# Substitutions in a minibinder against a DUF3310 domain-containing protein

The starting design was a 94-residue minibinder that laid its β-strands against a largely helical surface of its target, a DUF3310 domain-containing protein. All structures and effects on binding described here are computed predictions, presumably reasonable but never measured.

Target sequence: MKYRYNEGEILKELTEYINKTYGEHYATEGFQIQDVFNHLQIAEPFCRANAIKYLYRFGDKEGKNKKDLLKALHYSILLYHFSGMDK

Starting binder sequence: SKTITVTIDGDTTGDIVVVISSGDDDDETVLATPDANGEIELIVPDDVDIVTVIHFDPNGKASIFLFDLKDDDLDPDVIDDATDVDVTITVEDN

At one end of the site, binder Val17, Val19, Ile54, Phe56, Ala62 and Ile64 covered a nonpolar patch formed by target Ile42, Pro45, Phe46 and Ala49. Farther along, binder Ile50 and Leu66 rested on target Lys53 and Tyr56. Salt bridges surrounded these contacts, joining binder Asp27, Asp49, Lys70 and Asp80 to target Lys53, Arg57, Asp60 and Arg48, respectively.

Each candidate was built from and compared with the best design so far, called the template.

## 1. D15S

Binder Asp15, in a loop, only grazed target Ile42. With D15S, predicted binding improved relative to the starting design, and the candidate became the template.

Ser15 made no lasting contact, but strand 2 settled differently: binder Val18 and Ile20 replaced Val17 on target Phe46, and Ser22 replaced Ser21 in hydrogen bonding to target Lys53. Removing a charge beside the nonpolar patch may have helped.

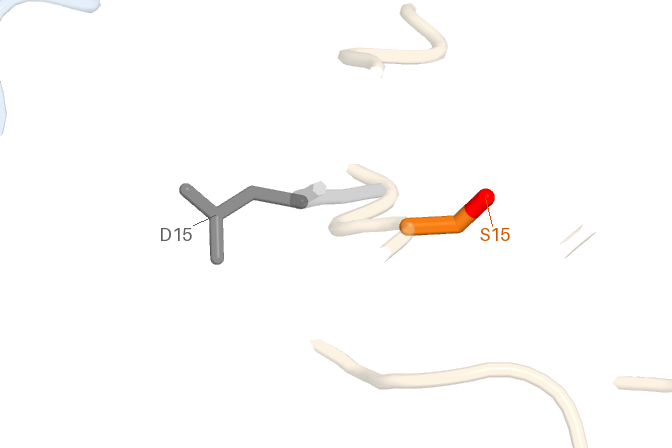
D15S is shown with no target residue near enough to draw; close-ups have the old side chain in gray, the new one in orange and target residues in blue. Each close-up shows one of several predicted models, with close polar atoms joined by dashes; the text counts only contacts that most of the models share.

## 2. G23P

The backbone of binder Gly23, in a loop, hydrogen bonded to target Arg57. The predicted effect of G23P was a looser hold, and the template was kept.

Pro23 only brushed Arg57, and the strand 2 contacts reverted to binder Val17 and Ser21. Proline restricts the backbone, which may have suited the loop poorly in this particular template.

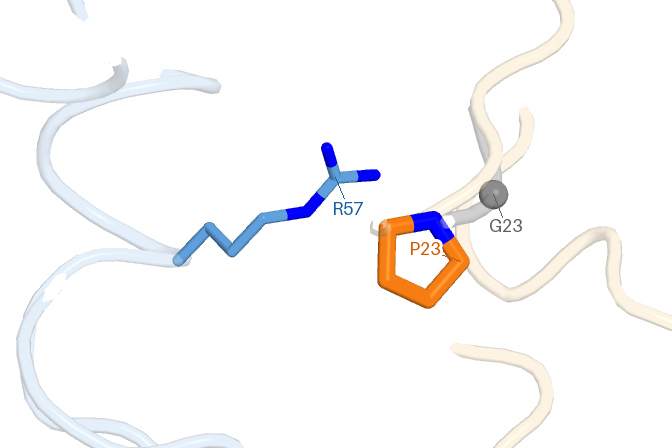
G23P is shown with target Arg57.

## 3. I20E+K70F

Binder Ile20, on strand 2, lay against target Phe46, while loop residue Lys70 paired with target Asp60. There was reason to expect weaker binding from I20E+K70F, so neither substitution was kept.

The binder shifted, with Glu20 hydrogen bonding to target Asn50 and pairing with Lys53, while Phe70 found no stable partner. The new polar contacts apparently did not repay the lost packing and salt bridge, though the two substitutions cannot be judged separately.

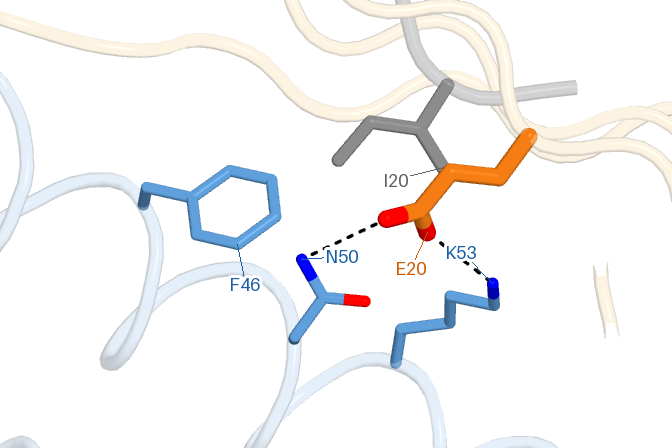
I20E is shown with target Phe46, Asn50 and Lys53.

## 4. T29V

In the template, binder Thr29 on strand 3 touched target Phe37. The computed consequence of T29V was that binding held about level, and threonine stayed.

Val29 leaned on target Phe46 instead. Both side chains are β-branched and similar in size, so trading one aromatic neighbor for another probably changed little.

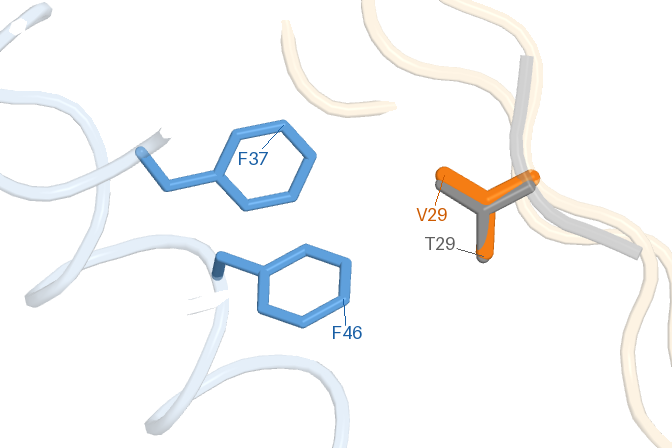
T29V is shown with target Phe37 and Phe46.

## 5. I50W

Binder Ile50, on strand 5, nestled among target Lys53, Tyr56 and Arg57. Given I50W, the candidate was expected to fall short of the template in binding, and it was dropped.

Trp50 kept Tyr56 and Arg57 but lost Lys53, and the binder moved, bringing its Asp26 near the like charge of target Glu24. The hydrocarbon stems of lysine and arginine offer nonpolar surface, but the indole was probably too bulky to fit between them.

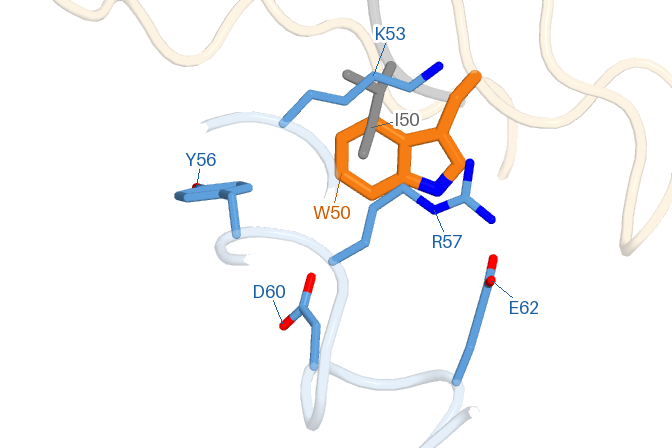
I50W is shown with target Lys53, Tyr56, Arg57, Asp60 and Glu62.

## 6. S22Y+D49R

Binder Ser22, on strand 2, touched and hydrogen bonded to target Lys53, while Asp49, on strand 5, sat near the similarly charged target Glu62. Built from the template, S22Y+D49R was predicted to be by far the weaker binder and was discarded.

In a shifted pose, Tyr22 scarcely reached target Arg57, and Arg49 scarcely reached Glu62. The charge reversal thus produced no salt bridge there. Tyrosine may also have been too large for serine's place, but either substitution could have been responsible.

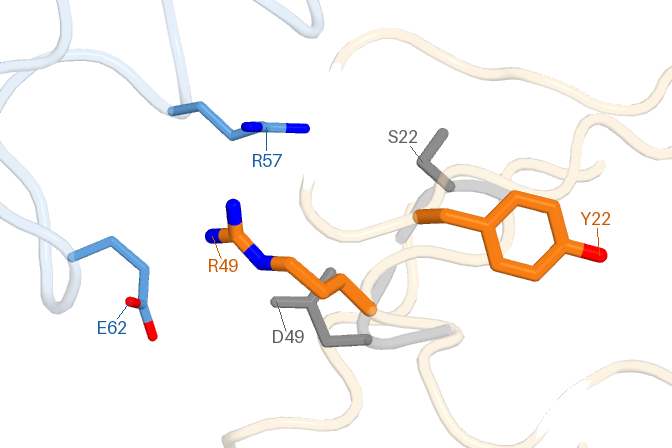
S22Y+D49R is shown with target Arg57 and Glu62.

## 7. D77I

Binder Asp77, on strand 7, made only glancing contact with target Tyr56. With D77I, modelled binding improved relative to the template, and the substitution was carried forward alongside D15S.

Ile77 packed against Tyr56. A nonpolar side chain probably suited the aromatic ring better than a carboxylate, which is costly to shield from water.

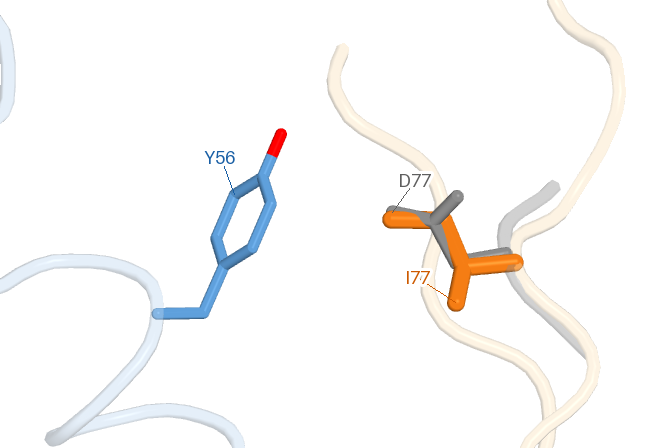
D77I is shown with target Tyr56.

## 8. D49Q+D68I

Binder Asp49 and Asp68 both lay near the negative charge of target Asp60, and Asp68, on strand 6, also touched and hydrogen bonded to target Tyr56. The predicted effect of D49Q+D68I was a far looser hold, so the template stood.

The binder could not be placed reliably, leaving no new contacts to interpret. Losing the hydrogen bond to Tyr56 is one plausible cause, but Asp49 had now been replaced in two severely weakened candidates and may matter too.

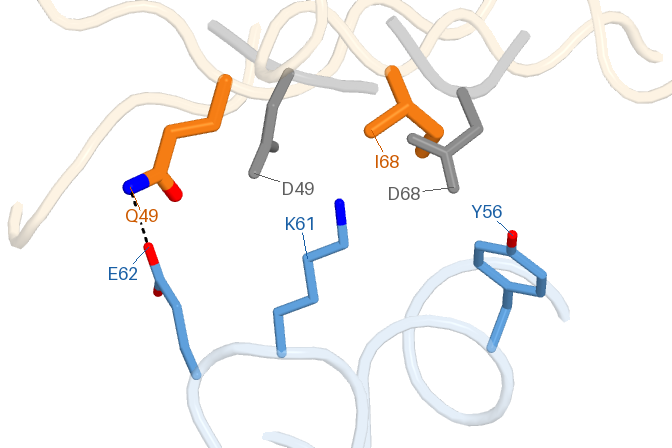
D49Q+D68I is shown with target Tyr56, Lys61 and Glu62.

## 9. G23E+A62F

Binder Gly23 bonded through its backbone to target Arg57, and Ala62, on strand 6, sat against target Pro45. There was reason to expect that G23E+A62F weakened binding, and the pair was set aside.

Glu23 lost that hydrogen bond and pressed against target Glu62, while Phe62 stayed on Pro45. Repulsion between the glutamates, crowding by the new ring, or both could explain the result.

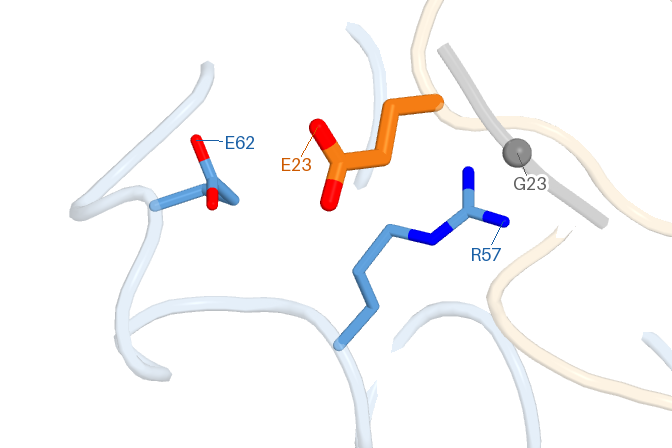
G23E is shown with target Arg57 and Glu62.

## 10. F56V+D80G

Binder Phe56, on strand 5, covered target Ile42 and Pro45, while loop residue Asp80 formed a salt bridge with target Arg48. The computed consequence of F56V+D80G was improved binding, and both substitutions entered the template.

Val56 kept Ile42, and Gly80 hardly touched Arg48. Binder Ile16 now reached Ile42 and binder Ile64 reached Arg48, although Val18 left target Phe46 and Lys70 stopped packing against target Lys61. Smaller side chains may have let their neighbors settle onto the target, but neither substitution can be credited alone.

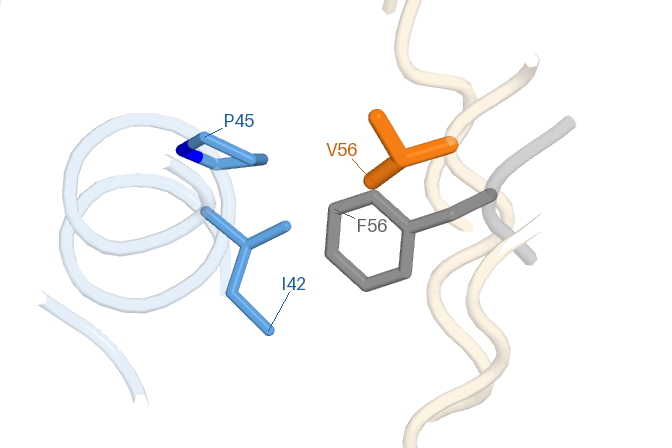
F56V is shown with target Ile42 and Pro45.

## 11. V18W+D47W

Binder Val18, on strand 2, now only skimmed target Phe37 and Ile42, as loop residue Asp47 did target Lys61. Given V18W+D47W, the candidate was expected to bind less well than the template and was not retained.

Trp18 packed against both Phe37 and Ile42, but binder Thr29 lost Phe37, and Trp47 made no consistent contact. One tryptophan may have displaced existing packing, while the other removed an acid near a lysine. Their shares of the loss are unknown.

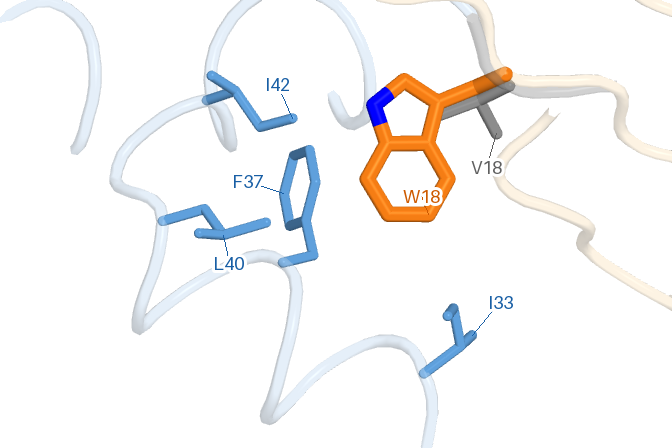
V18W is shown with target Ile33, Phe37, Leu40 and Ile42.

## 12. A62L

The methyl group of binder Ala62 rested on target Pro45. The A62L candidate, built from the template, was predicted to be the weaker binder, so alanine remained.

Leu62 touched both Pro45 and target Arg48, while binder Val56 moved from target Ile42 to Pro45. Together with the earlier candidate containing A62F, this suggests that there was little room here and that extra bulk disturbed nearby packing.

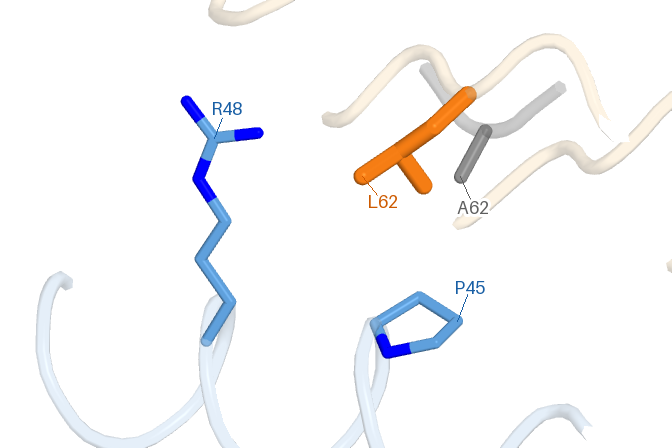
A62L is shown with target Pro45 and Arg48.

## 13. D25M

Binder Asp25, in a loop, lay just within reach of target Arg57. With D25M, predicted binding persisted essentially unchanged, and the template was kept.

Met25 had no regular partner on the target. The position probably lay too far toward the rim for its side chain to matter much.

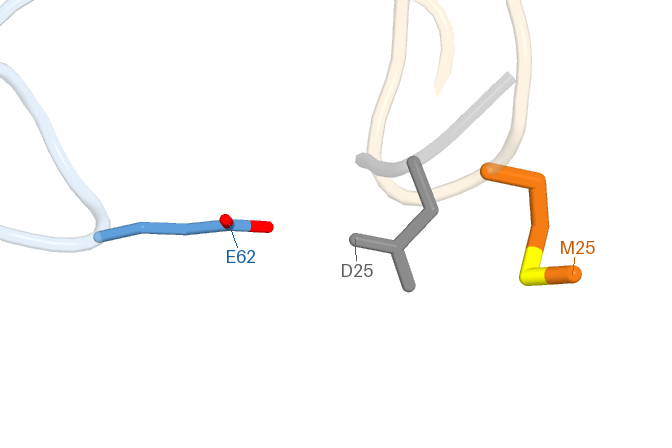
D25M is shown with target Glu62.

## 14. D27T+I50S

Binder Asp27, on strand 3, paired with target Lys53 and hydrogen bonded to target Tyr54, while Ile50 lay against target Lys53, Tyr56 and Arg57. The modelled effect of D27T+I50S was a much looser hold, and the candidate was dropped.

Neither Thr27 nor Ser50 stayed in contact, and the binder changed position. Threonine lacks the charge, and serine the nonpolar bulk, that had engaged Lys53. Losing both probably removed a central anchor, though the cost of each was not isolated.

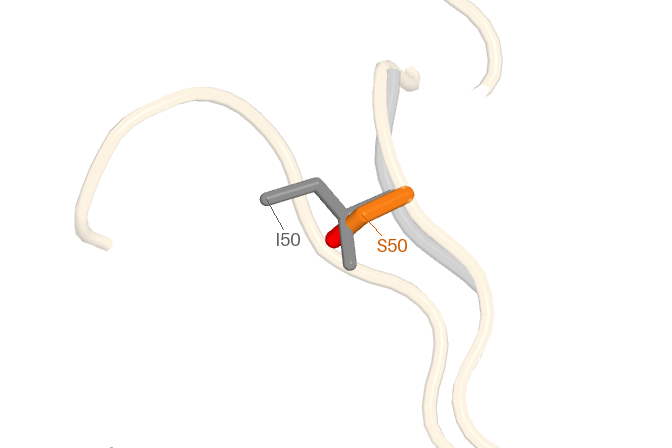
I50S is shown with no target residue near enough to draw.

## 15. D25H+I77V

Binder Asp25 grazed target Arg57, and Ile77 rested on target Tyr56. There was reason to expect that D25H+I77V made binding neither stronger nor weaker, so the template did not change.

His25 made no lasting contact, and Val77 only brushed Tyr56. Unless the two effects cancelled, the earlier gain from D77I may have owed as much to removing aspartate as to adding packing.

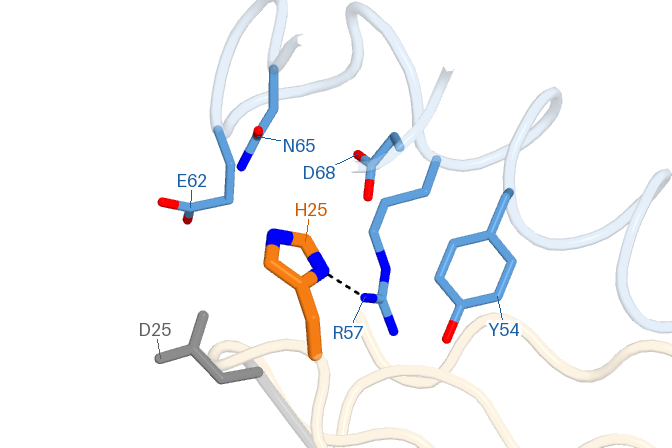
D25H is shown with target Tyr54, Arg57, Glu62, Asn65 and Asp68.

## 16. I64W

Binder Ile64, on strand 6, lay across target Arg48 and Ala49. The predicted consequence of I64W was that binding worsened, and isoleucine was retained.

Trp64 kept Ala49 but exchanged Arg48 for target Ile52, and binder Asp24 lost its salt bridge to target Lys61. The large ring may have fitted poorly between sheet and helix, disturbing contacts farther away.

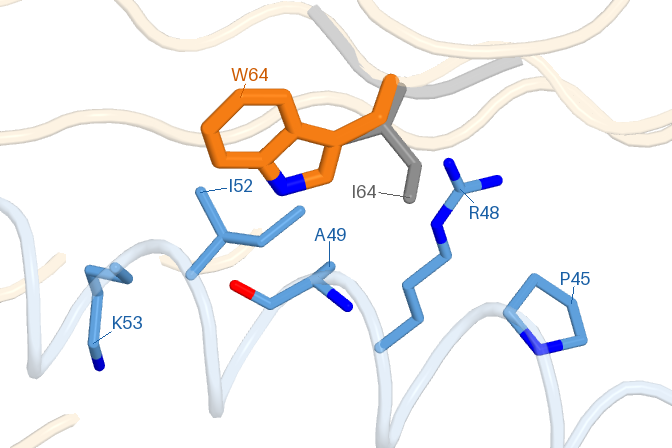
I64W is shown with target Pro45, Arg48, Ala49, Ile52 and Lys53.

## 17. I50Q

Binder Ile50 still touched target Lys53, Tyr56 and Arg57. Given I50Q, binding was expected to fall short of the template's, and the substitution was not kept.

Gln50 stayed against Lys53 and Arg57 and added a hydrogen bond to the latter, but lost Tyr56. Like tryptophan, it gave up part of the cluster, suggesting that isoleucine's compact nonpolar shape mattered more than an added polar bond.

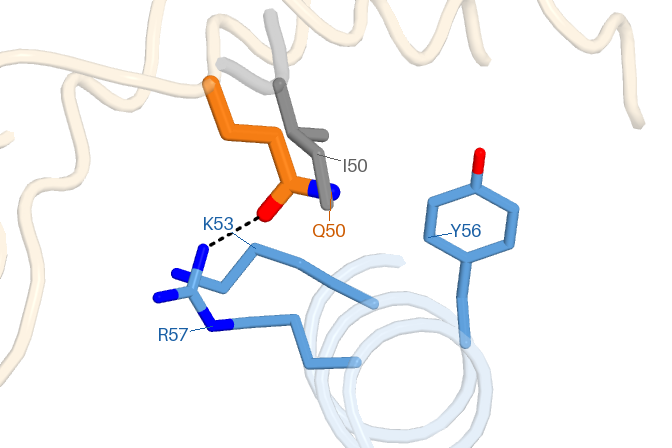
I50Q is shown with target Lys53, Tyr56 and Arg57.

## 18. G23P

Binder Gly23 still bonded through its backbone to target Arg57, but the template had acquired D77I, F56V and D80G since candidate 2. Built on this background, G23P was predicted to bind about as well as the template, which stayed in place.

Pro23 lost the hydrogen bond and rested against target Glu62, a contact that may have compensated. The strand 2 contacts also rearranged, this time without evident cost. A substitution's predicted effect can therefore depend on the surrounding sequence.

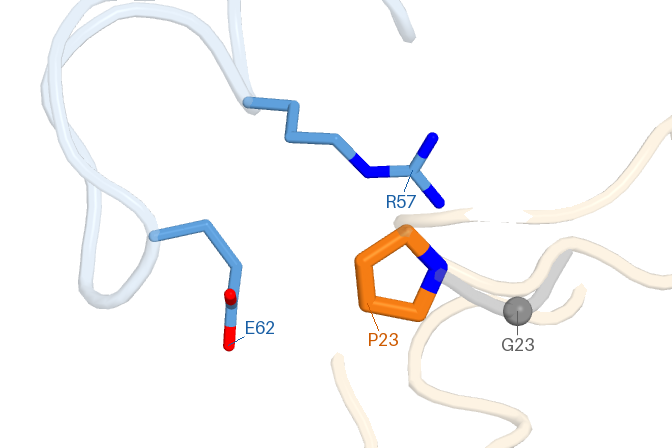
G23P is shown with target Arg57 and Glu62.

## 19. I50W+I64W

Binder Ile50 sat among target Lys53, Tyr56 and Arg57, and Ile64 lay on target Arg48 and Ala49. With I50W+I64W, predicted binding deteriorated sharply relative to the template, and the pair was discarded.

The binder shifted. Trp50 again lost Lys53, while Trp64 touched target Pro45, Arg48 and Ala49 and hydrogen bonded to the Pro45 backbone. Each substitution had been unfavorable alone, and together the rings probably kept the sheet from seating closely.

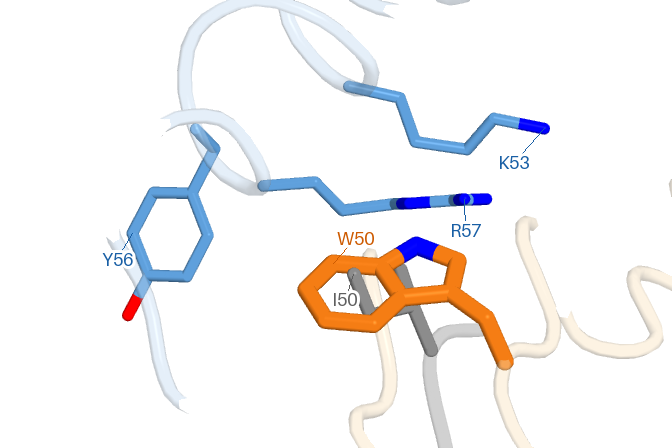
I50W is shown with target Lys53, Tyr56 and Arg57.

## The final design and what the target wants

The best design overall was candidate 10, carrying D15S+F56V+D77I+D80G. It was predicted to bind far better than the starting design, and its interface was modelled with confidence.

Final binder sequence: SKTITVTIDGDTTGSIVVVISSGDDDDETVLATPDANGEIELIVPDDVDIVTVIHVDPNGKASIFLFDLKDDDLDPIVIGDATDVDVTITVEDN

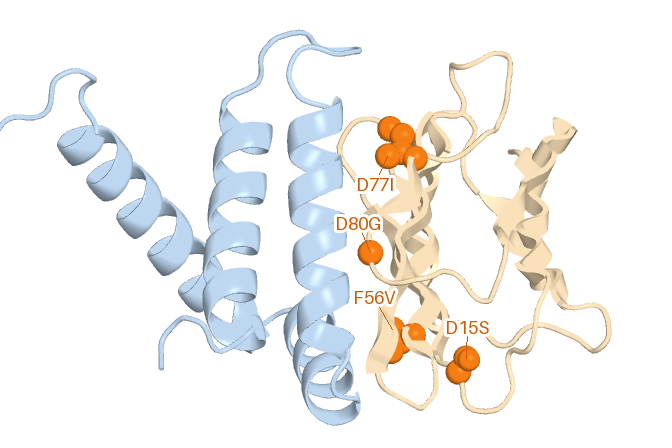
The whole final complex is shown with the target in pale blue, the binder in pale orange and the side chains that differ from the start as orange spheres.

The predictions favor a sheet of modestly sized nonpolar side chains. The best-supported choices are binder Ile50 against target Lys53, Tyr56 and Arg57, Ile64 against target Arg48 and Ala49, and a small Ala62 against target Pro45. Binder Ile16, Ile20, Ile54 and Val56 cover the patch around target Ile42 and Phe46, while Leu66 and Ile79 extend the packing, although none of these was varied alone. An aliphatic residue is favored over aspartate at binder position 77, as is serine at position 15.

Around this core, the predictions favor keeping binder Ser22 and Asp27 on target Lys53, Asp68 on target Tyr56 and Lys70 on target Asp60, along with binder Asp49 despite its acidic neighbor. The evidence for these comes only from paired substitutions. Binder positions 25 and 29 tolerated the changes tried, and glycine was the most dependable choice at position 23.

The changes to avoid, by these predictions, are added bulk at binder positions 50, 62 and 64, and polar residues in place of core nonpolar ones, even when they offer a new hydrogen bond.